The site on this DUF5666 domain-containing protein from Planctomycetota posed the problem of binding a surface crowded with long, flexible, charged side chains. Lysines ran across its strands and loops, interspersed with small hydrophobic patches and exposed backbone.

Target sequence: MKKCFVSGAFIAGIFTTGAILPAAASAKDKIVGTVSSLDESTGAITIIDNLVQVDASTATIKVKGVDNAILSDIQEGDIIKITGSADDSGVIEAIRIKDPVKLNKKYDGKITGKTEKVNTSKDTFLIMGQPVDAGNLPGVIMGGRTISFDTMRSGVSVDVYVTAKDSQLVAKKMIIRSESCNFCH

Starting sequence of the 70-residue minibinder: QEESKEEKILKDELEDLVEEDINDPKEAKKIMAKFSTETIKIILNFPNPESLKGKLSAEELGDYEKLLKQ

Folding the sequences together gives this model.
Amino acid sequence: MKKCFVSGAFIAGIFTTGAILPAAASAKDKIVGTVSSLDESTGAITIIDNLVQVDASTATIKVKGVDNAILSDIQEGDIIKITGSADDSGVIEAIRIKDPVKLNKKYDGKITGKTEKVNTSKDTFLIMGQPVDAGNLPGVIMGGRTISFDTMRSGVSVDVYVTAKDSQLVAKKMIIRSESCNFCH
Amino acid sequence: QEESKEEKILKDELEDLVEEDINDPKEAKKIMAKFSTETIKIILNFPNPESLKGKLSAEELGDYEKLLKQ
């Protein structure tokens, strides 16, 4: 355990060089969902019907009306926004948590990030390390138009709105947040 | 009717886009009411504010950024 502190300190030495912070510290990727469980002793949170695992042990926590909020100020049933990134096992390493936030009641969660491992034959992809079933997605919204998921590629910035069904995240709505219009041709 | 079906759908889509960032719903509705349907379509095409420079007026872009920072 001692080496974990030293390793973190070596990475933190980047702060003194004036270099741009690593992309892993980016605030762009986020997930919104209802808290299913909390373990204060480990910092473990699950959201969206226990389908999404979150490590909040080092997260900055903001709770409406609470000064210097800590993990125990978040309650089961709260809708929270988590900014962070997934590790190799798909656990979200939370940087920041905001409680509460709003989410349209039609959805169990909203995930913002880049598509990964897109499989248009099986209608599946990863986003923030979370496997998502797109088989019932009516289309992908780009600029107010609807295009087929069959044209989706990995590395595309999206919002995806999901429901929990049959122990899966199922995409119900997907919006491209592209900076350039590669589909305008 | 004053509000078309298209206008209602576009306003609902904009609300969904920014919903988790809203802290003051009354103020957010005031800001969203300023946008024309054409402006909402542009925002839905380019939801990243960096992409909206030159597509919206400075006032419109500032209002959209206020929605994102609530």
């Amino acid at each position: 355990m001692k080496k974990c502190f030293v390793s973190g300190a070596f990475i933190a030495g980047i702060f003194t060089t004036g270099a741009i912070l690593p992309a892993a510290a980016s605030a762009k990727d986020k997930i919104v969902g209802t808290v299913s469980s909390l373990d204060e002793s480990t910092g473990a949170i699950t959201i969206i019907d226990n389908l999404v695992q979150v490590d909040a042990s080092t997260a900055t926590i903001k709770v409406k009306g609470v000064d210097n909020a800590i993990l125990s100020d978040i309650q089961e049933g709260d809708i929270i926004k988590i900014t962070g990134s997934a590790d190799d096992s798909g656990v979200i390493e939370a940087i920041r948590i905001k409680d509460p936030v709003k989410l349209n009641k039609k959805y169990d969660g909203k995930i913002t990030g880049k598509t990964e491992k897109v499989n248009t034959s099986k209608d599946t992809f990863l986003i923030m390390g979370q496997p998502v079933d797109a088989g019932n997605l009516p289309g992908v919204i780009m600029g107010g138009r609807t295009i087929s998921f069959d044209t989706m590629r990995s590395g595309v910035s999206v919002d995806v709105y999901v429901t929990a069904k049959d122990s899966q995240l199922v995409a119900k709505k997907m919006i491209i947040r592209s900076e350039s219009c590669n589909f305008c041709h | 009717q004053e509000e078309s079906k298209e206008e209602k759908i576009l306003k609902d889509e904009l609300e969904d886009l920014v919903e988790e960032d809203i802290n003051d719903p009354k103020e957010a509705k005031k800001i969203m009411a300023k946008f024309s349907t054409e402006t909402i379509k542009i925002i839905l095409n380019f939801p990243n504010p960096e992409s909206l420079k030159g597509k919206l007026s400075a006032e419109e872009l500032g209002d959209y950024e206020k929605l994102l920072k609530q």

All structures and binding outcomes here were predicted in silico by a model, and none was measured. Each candidate carried mutations in the binder and was compared with the parent sequence, the best design up to that point.

The first candidate combined D16E, E20D and N48E. In helix 1, Asp16 had formed a salt bridge with target Lys173 and contacted Asn104, Lys110 and Tyr161, while Glu20 had paired with target Lys30 and Lys110. Loop residue Asn48 had only grazed target Glu179. Computed binding went up sharply, and this became the parent sequence. In a shifted pose, Glu16 kept its salt bridge, Asp20 added one with target Lys81, and Glu48 paired with target Arg177. Better charge matching probably helped, although no single mutation could be credited.

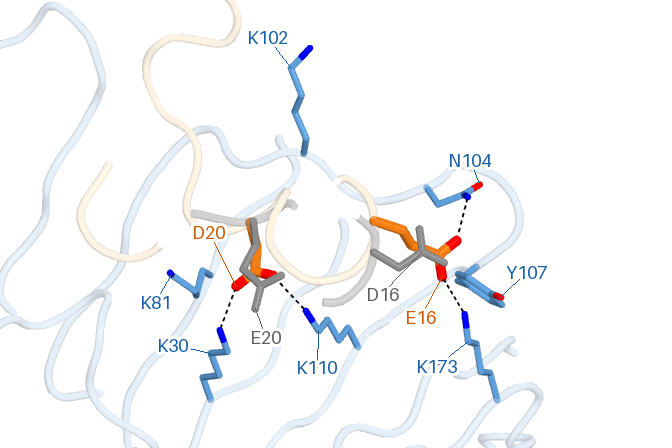
E20D and D16E near target Lys30, Lys81, Lys110 and Lys173, with old side chains gray, new ones orange and target residues blue. Each close-up shows one of several predicted models, with close polar atoms joined by dashes; the text goes by what most predictions agree on, which may be fewer bonds.

D21I replaced a helix 1 aspartate that had bridged to target Lys30 and Lys81 and made a backbone hydrogen bond with Lys98. The predicted effect was strongly negative. The model could not place the binder reliably, plausibly because isoleucine offered those lysines no countercharge.

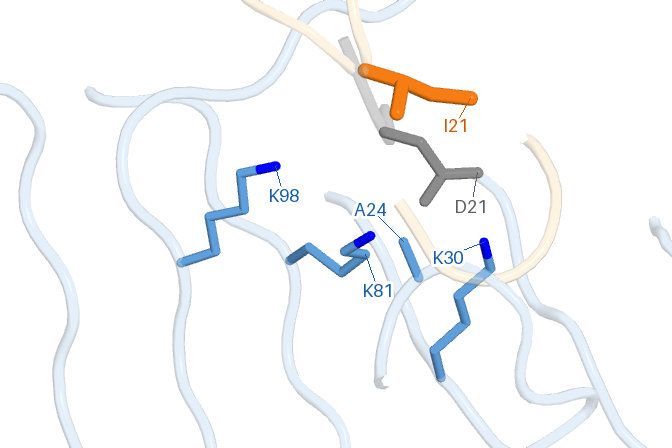
D21I laid onto the parent's pose, beside target Lys30, Lys81 and Lys98.

P47E, E48R and K69R came together. Loop residues Pro47 and Glu48 had both rested against target Arg177, the latter forming a salt bridge, while Lys69 in helix 4 had no stable partner. Predicted affinity was much lower, and no dependable pose emerged. Repulsion between the new arginine and target Arg177 was one possible cause.

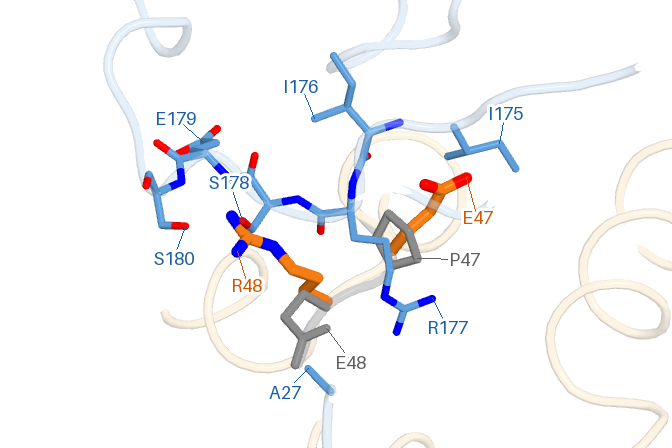
E48R and P47E superimposed on the parent's pose, near target Ala27, Arg177 and Glu179.

Another candidate altered helix 1 with E15N, L17R and E19Q. Glu15 had made no lasting contact, Leu17 had a backbone hydrogen bond with target Lys110, and Glu19 had lain along target Lys102, Leu103 and Asn104. The set was predicted to improve binding and was carried forward. Arg17 kept the backbone bond and reached target Ile175, Gln19 stayed against target Lys102 and Leu103, and Asn15 remained free. The added packing may have outweighed the loss of the salt bridge between Asp20 and target Lys81.

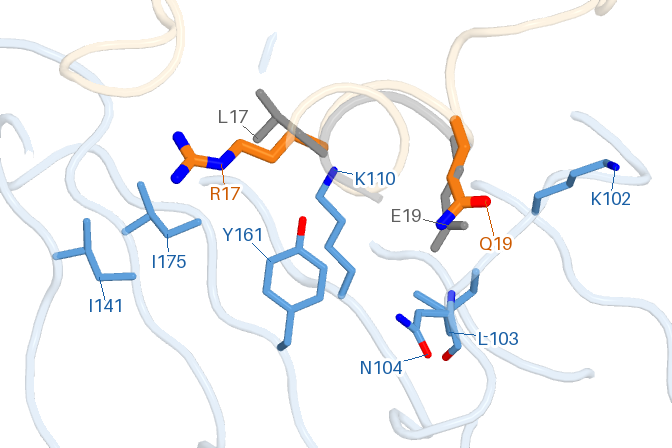
E19Q and L17R with target Lys102, Leu103, Asn104, Lys110 and Ile175.

E65K reversed the charge of a helix 4 residue that had no persistent contact with the target. Computed binding went down steeply. Lys65 found no partner either, so the contacts did not explain the result, though extra positive charge may have been unfavorable opposite so basic a site.

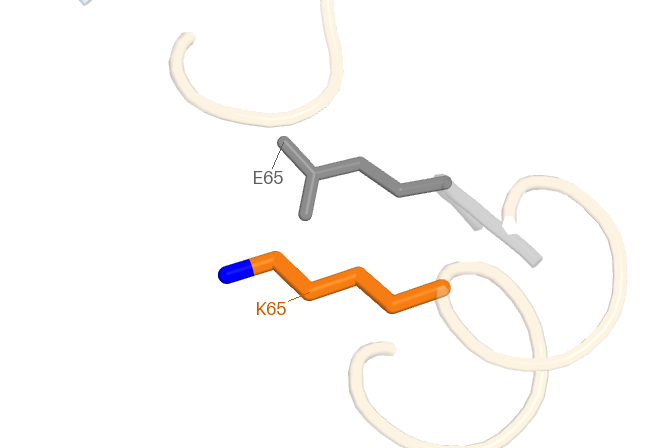
E65K, with no target residue near enough to be drawn.

R17Y, D20Q and F46Y were tried jointly. Arg17 had touched target Lys110 and Ile175, Asp20 had paired with target Lys30 and Lys110, and loop residue Phe46 had nestled against target Met142, Gly143 and Arg177 through Glu179. By the model, this candidate was far less likely to bind. Its placement was uncertain, and neutralizing Asp20 was only one of the possible explanations.

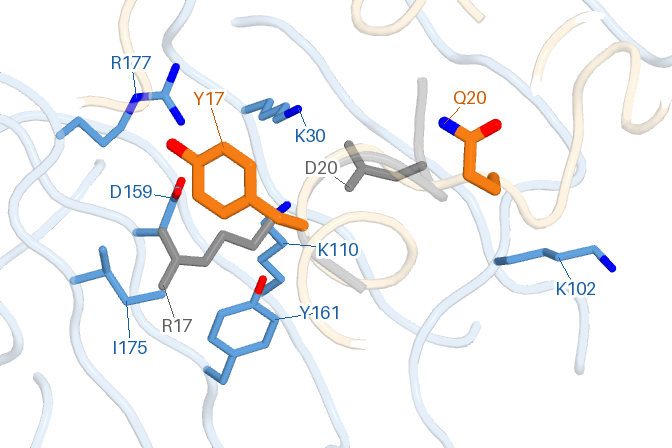
D20Q and R17Y laid onto the parent's pose, near target Lys30, Lys110, Tyr161 and Ile175.

D20Y changed only that aspartate, which had also sat against target Val32, Lys81 and Val101. Predicted affinity fell a long way, and the model settled on no clear arrangement. A bulky, neutral ring was probably a poor substitute for a small carboxylate among lysines.

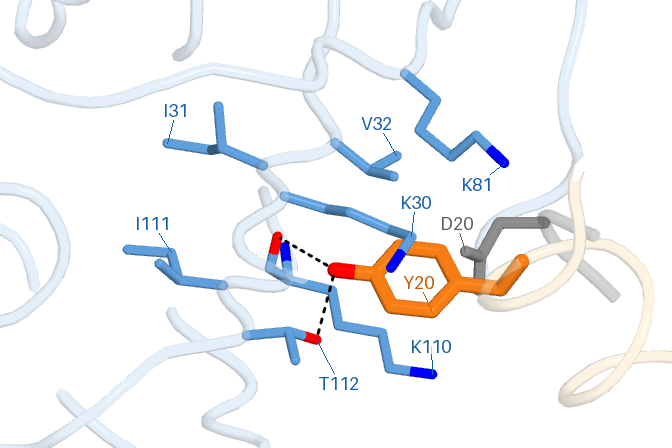
D20Y among target Lys30, Val32, Lys81 and Lys110.

R17W, Q19L and P47F introduced hydrophobic side chains where Arg17 had met target Ile175, Gln19 target Lys102 and Leu103, and Pro47 target Arg177. They were predicted to impair binding severely. No trustworthy contacts could be read from the result, but the large rings may have fitted poorly on this mostly polar surface.

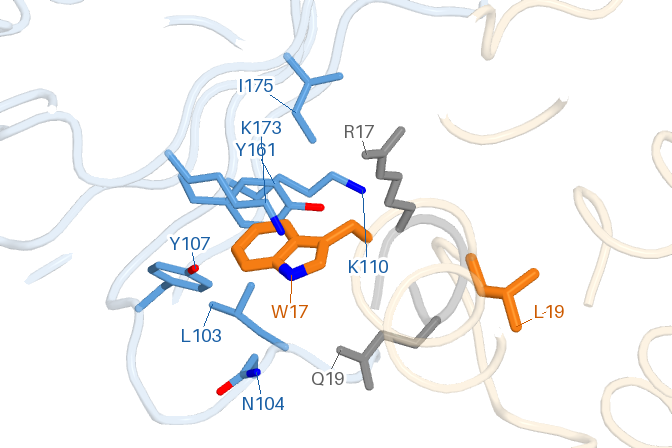
R17W and Q19L overlaid on the parent's pose, with target Leu103, Asn104, Tyr161 and Ile175.

E13D shortened the helix 1 glutamate that had formed a salt bridge with target Lys173. The predicted effect was large and negative, leaving the binding mode unresolved. Since the charge was unchanged, the likely cause was aspartate's shorter reach or its weaker preference for helices.

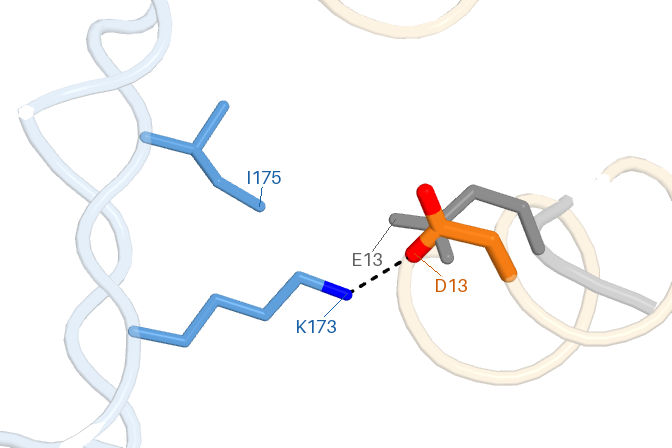
E13D beside target Lys173 and Ile175.

In the candidate carrying E13Y, E16P and I22T, both replaced glutamates had paired with target Lys173, and Glu16 had also hydrogen-bonded to target Asn104. Loop residue Ile22 had merely brushed target Lys98. Computed binding dropped heavily, with no reliable pose. Removing these acids probably contributed, and proline may also have distorted helix 1.

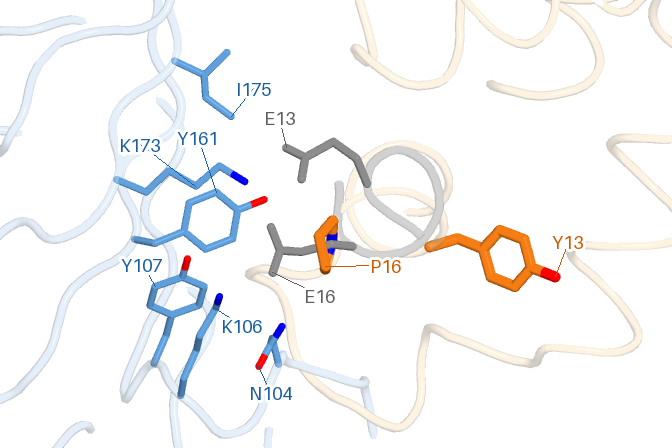
E16P and E13Y placed on the parent's pose, near target Asn104, Tyr107, Tyr161 and Lys173.

K55F exchanged a loop lysine that had formed a salt bridge with target Glu179. The model made this candidate much less likely to bind. Phe55 held no steady contact, Phe46 came away from target Glu179, and Glu48 lost a backbone hydrogen bond with target Arg177. The lysine may therefore have helped to position the neighboring contacts.

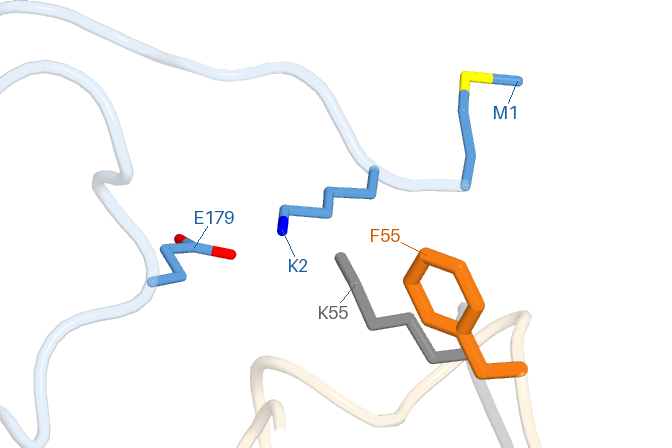
K55F with target Met1, Lys2 and Glu179.

N45E altered a helix 3 asparagine that had lain against target Gly143 and hydrogen-bonded to the backbone there and at Gly144. Predicted affinity was higher, and the mutation joined the parent sequence. Glu45 kept only the packing, and some contacts elsewhere lapsed, including that of Phe46 with target Glu179. However, Asp20 regained its salt bridge with target Lys81, Glu48 gained one with target Lys28, and Gln19 bonded to the backbone of target Leu103. The benefit thus seemed indirect, perhaps arising from added negative charge and a small resettling of the interface.

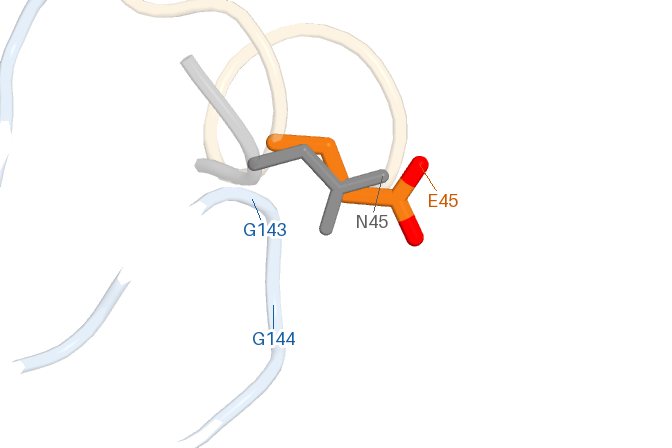
N45E beside target Gly143 and Gly144.

N23Q, E45Q and P47D followed. Loop residue Asn23 had hydrogen-bonded to target Lys98, Glu45 had touched target Gly143, and Pro47 had leaned on target Arg177. The combination was predicted to impair binding greatly. Asp47 gained a salt bridge with that arginine and Gln45 kept its packing, but Gln23 lost the hydrogen bond. Also gone were the Gln19 bond to target Leu103, the packing of Glu48 on target Arg177, and a salt bridge from binder Glu50 to target Lys28. The new ion pair apparently could not offset these losses.

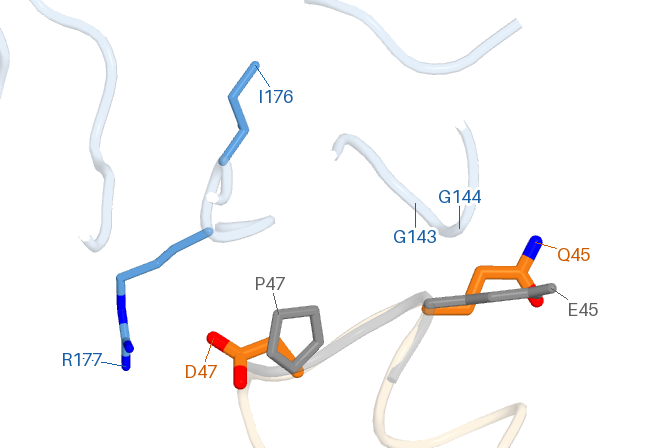
E45Q and P47D near target Gly143, Gly144, Ile176 and Arg177.

E13D was then tried in the updated parent sequence, where Glu13 still paired with target Lys173. Computed binding again went far down. This time Asp13 kept the salt bridge, but Gln19 lost its bond to target Leu103 and Glu50 its pairing with target Lys28. Accommodating the shorter acid may have pulled other contacts out of register.

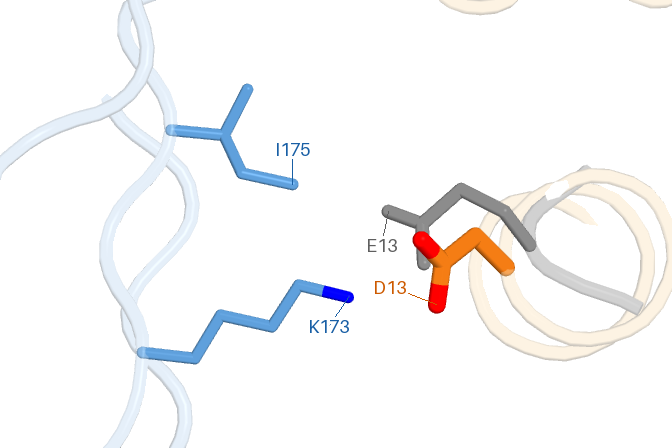
E13D with target Lys173 and Ile175.

E16A, E48Q and Q70M were made together. Glu16 had engaged target Asn104, Tyr107, Tyr161 and Lys173, Glu48 had bridged to target Lys28 and Arg177, and the terminal Gln70 had scarcely reached target Lys98. Predicted affinity was far lower, and the binder had no well-defined placement. The loss of the carboxylates seemed the likeliest cause, though their effects were not separated.

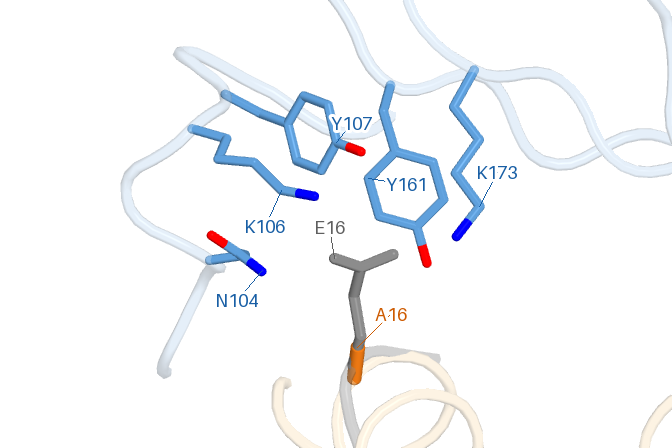
E16A laid onto the parent's pose, among target Asn104, Tyr107, Tyr161 and Lys173.

The best design overall was the N45E candidate, which also carried E15N, D16E, L17R, E19Q, E20D and N48E. Its predicted affinity was much higher than that of the starting design, and its interface was modelled with confidence.

Final sequence: QEESKEEKILKDELNERVQDDINDPKEAKKIMAKFSTETIKIILEFPEPESLKGKLSAEELGDYEKLLKQ

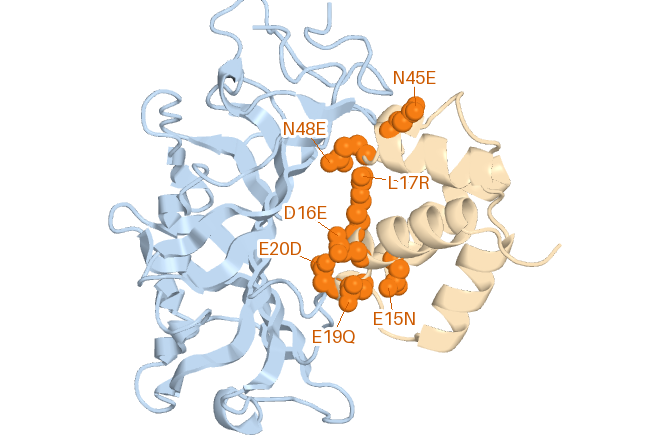
The whole final complex, with the target pale blue, the binder pale orange and side chains that differ from the start as orange spheres.

Overall, the predictions favored an acidic face on binder helix 1, with Glu13 and Glu16 reaching target Lys173, and Asp20 and Asp21 serving the target's cluster of Lys30, Lys81 and Lys110. Side-chain length mattered at position 13, where aspartate could not replace glutamate. Around these acids, Arg17 and Gln19 offered long side chains for packing on target Ile175 and Leu103, and Asn23 offered an amide to target Lys98. In a second patch, the favored design set Glu45 against target Gly143, Pro47 and Glu48 against target Arg177, and Glu48 and Glu50 against target Lys28.

The predictions went against candidates that neutralized or reversed the salt-bridging acids, put bulky hydrophobic groups at polar contacts, or placed proline in helix 1, although several of these changes were seen only in combination. They also favored keeping binder Lys55, which had paired with target Glu179, and avoiding a charge reversal at binder Glu65, even though it made no steady contact.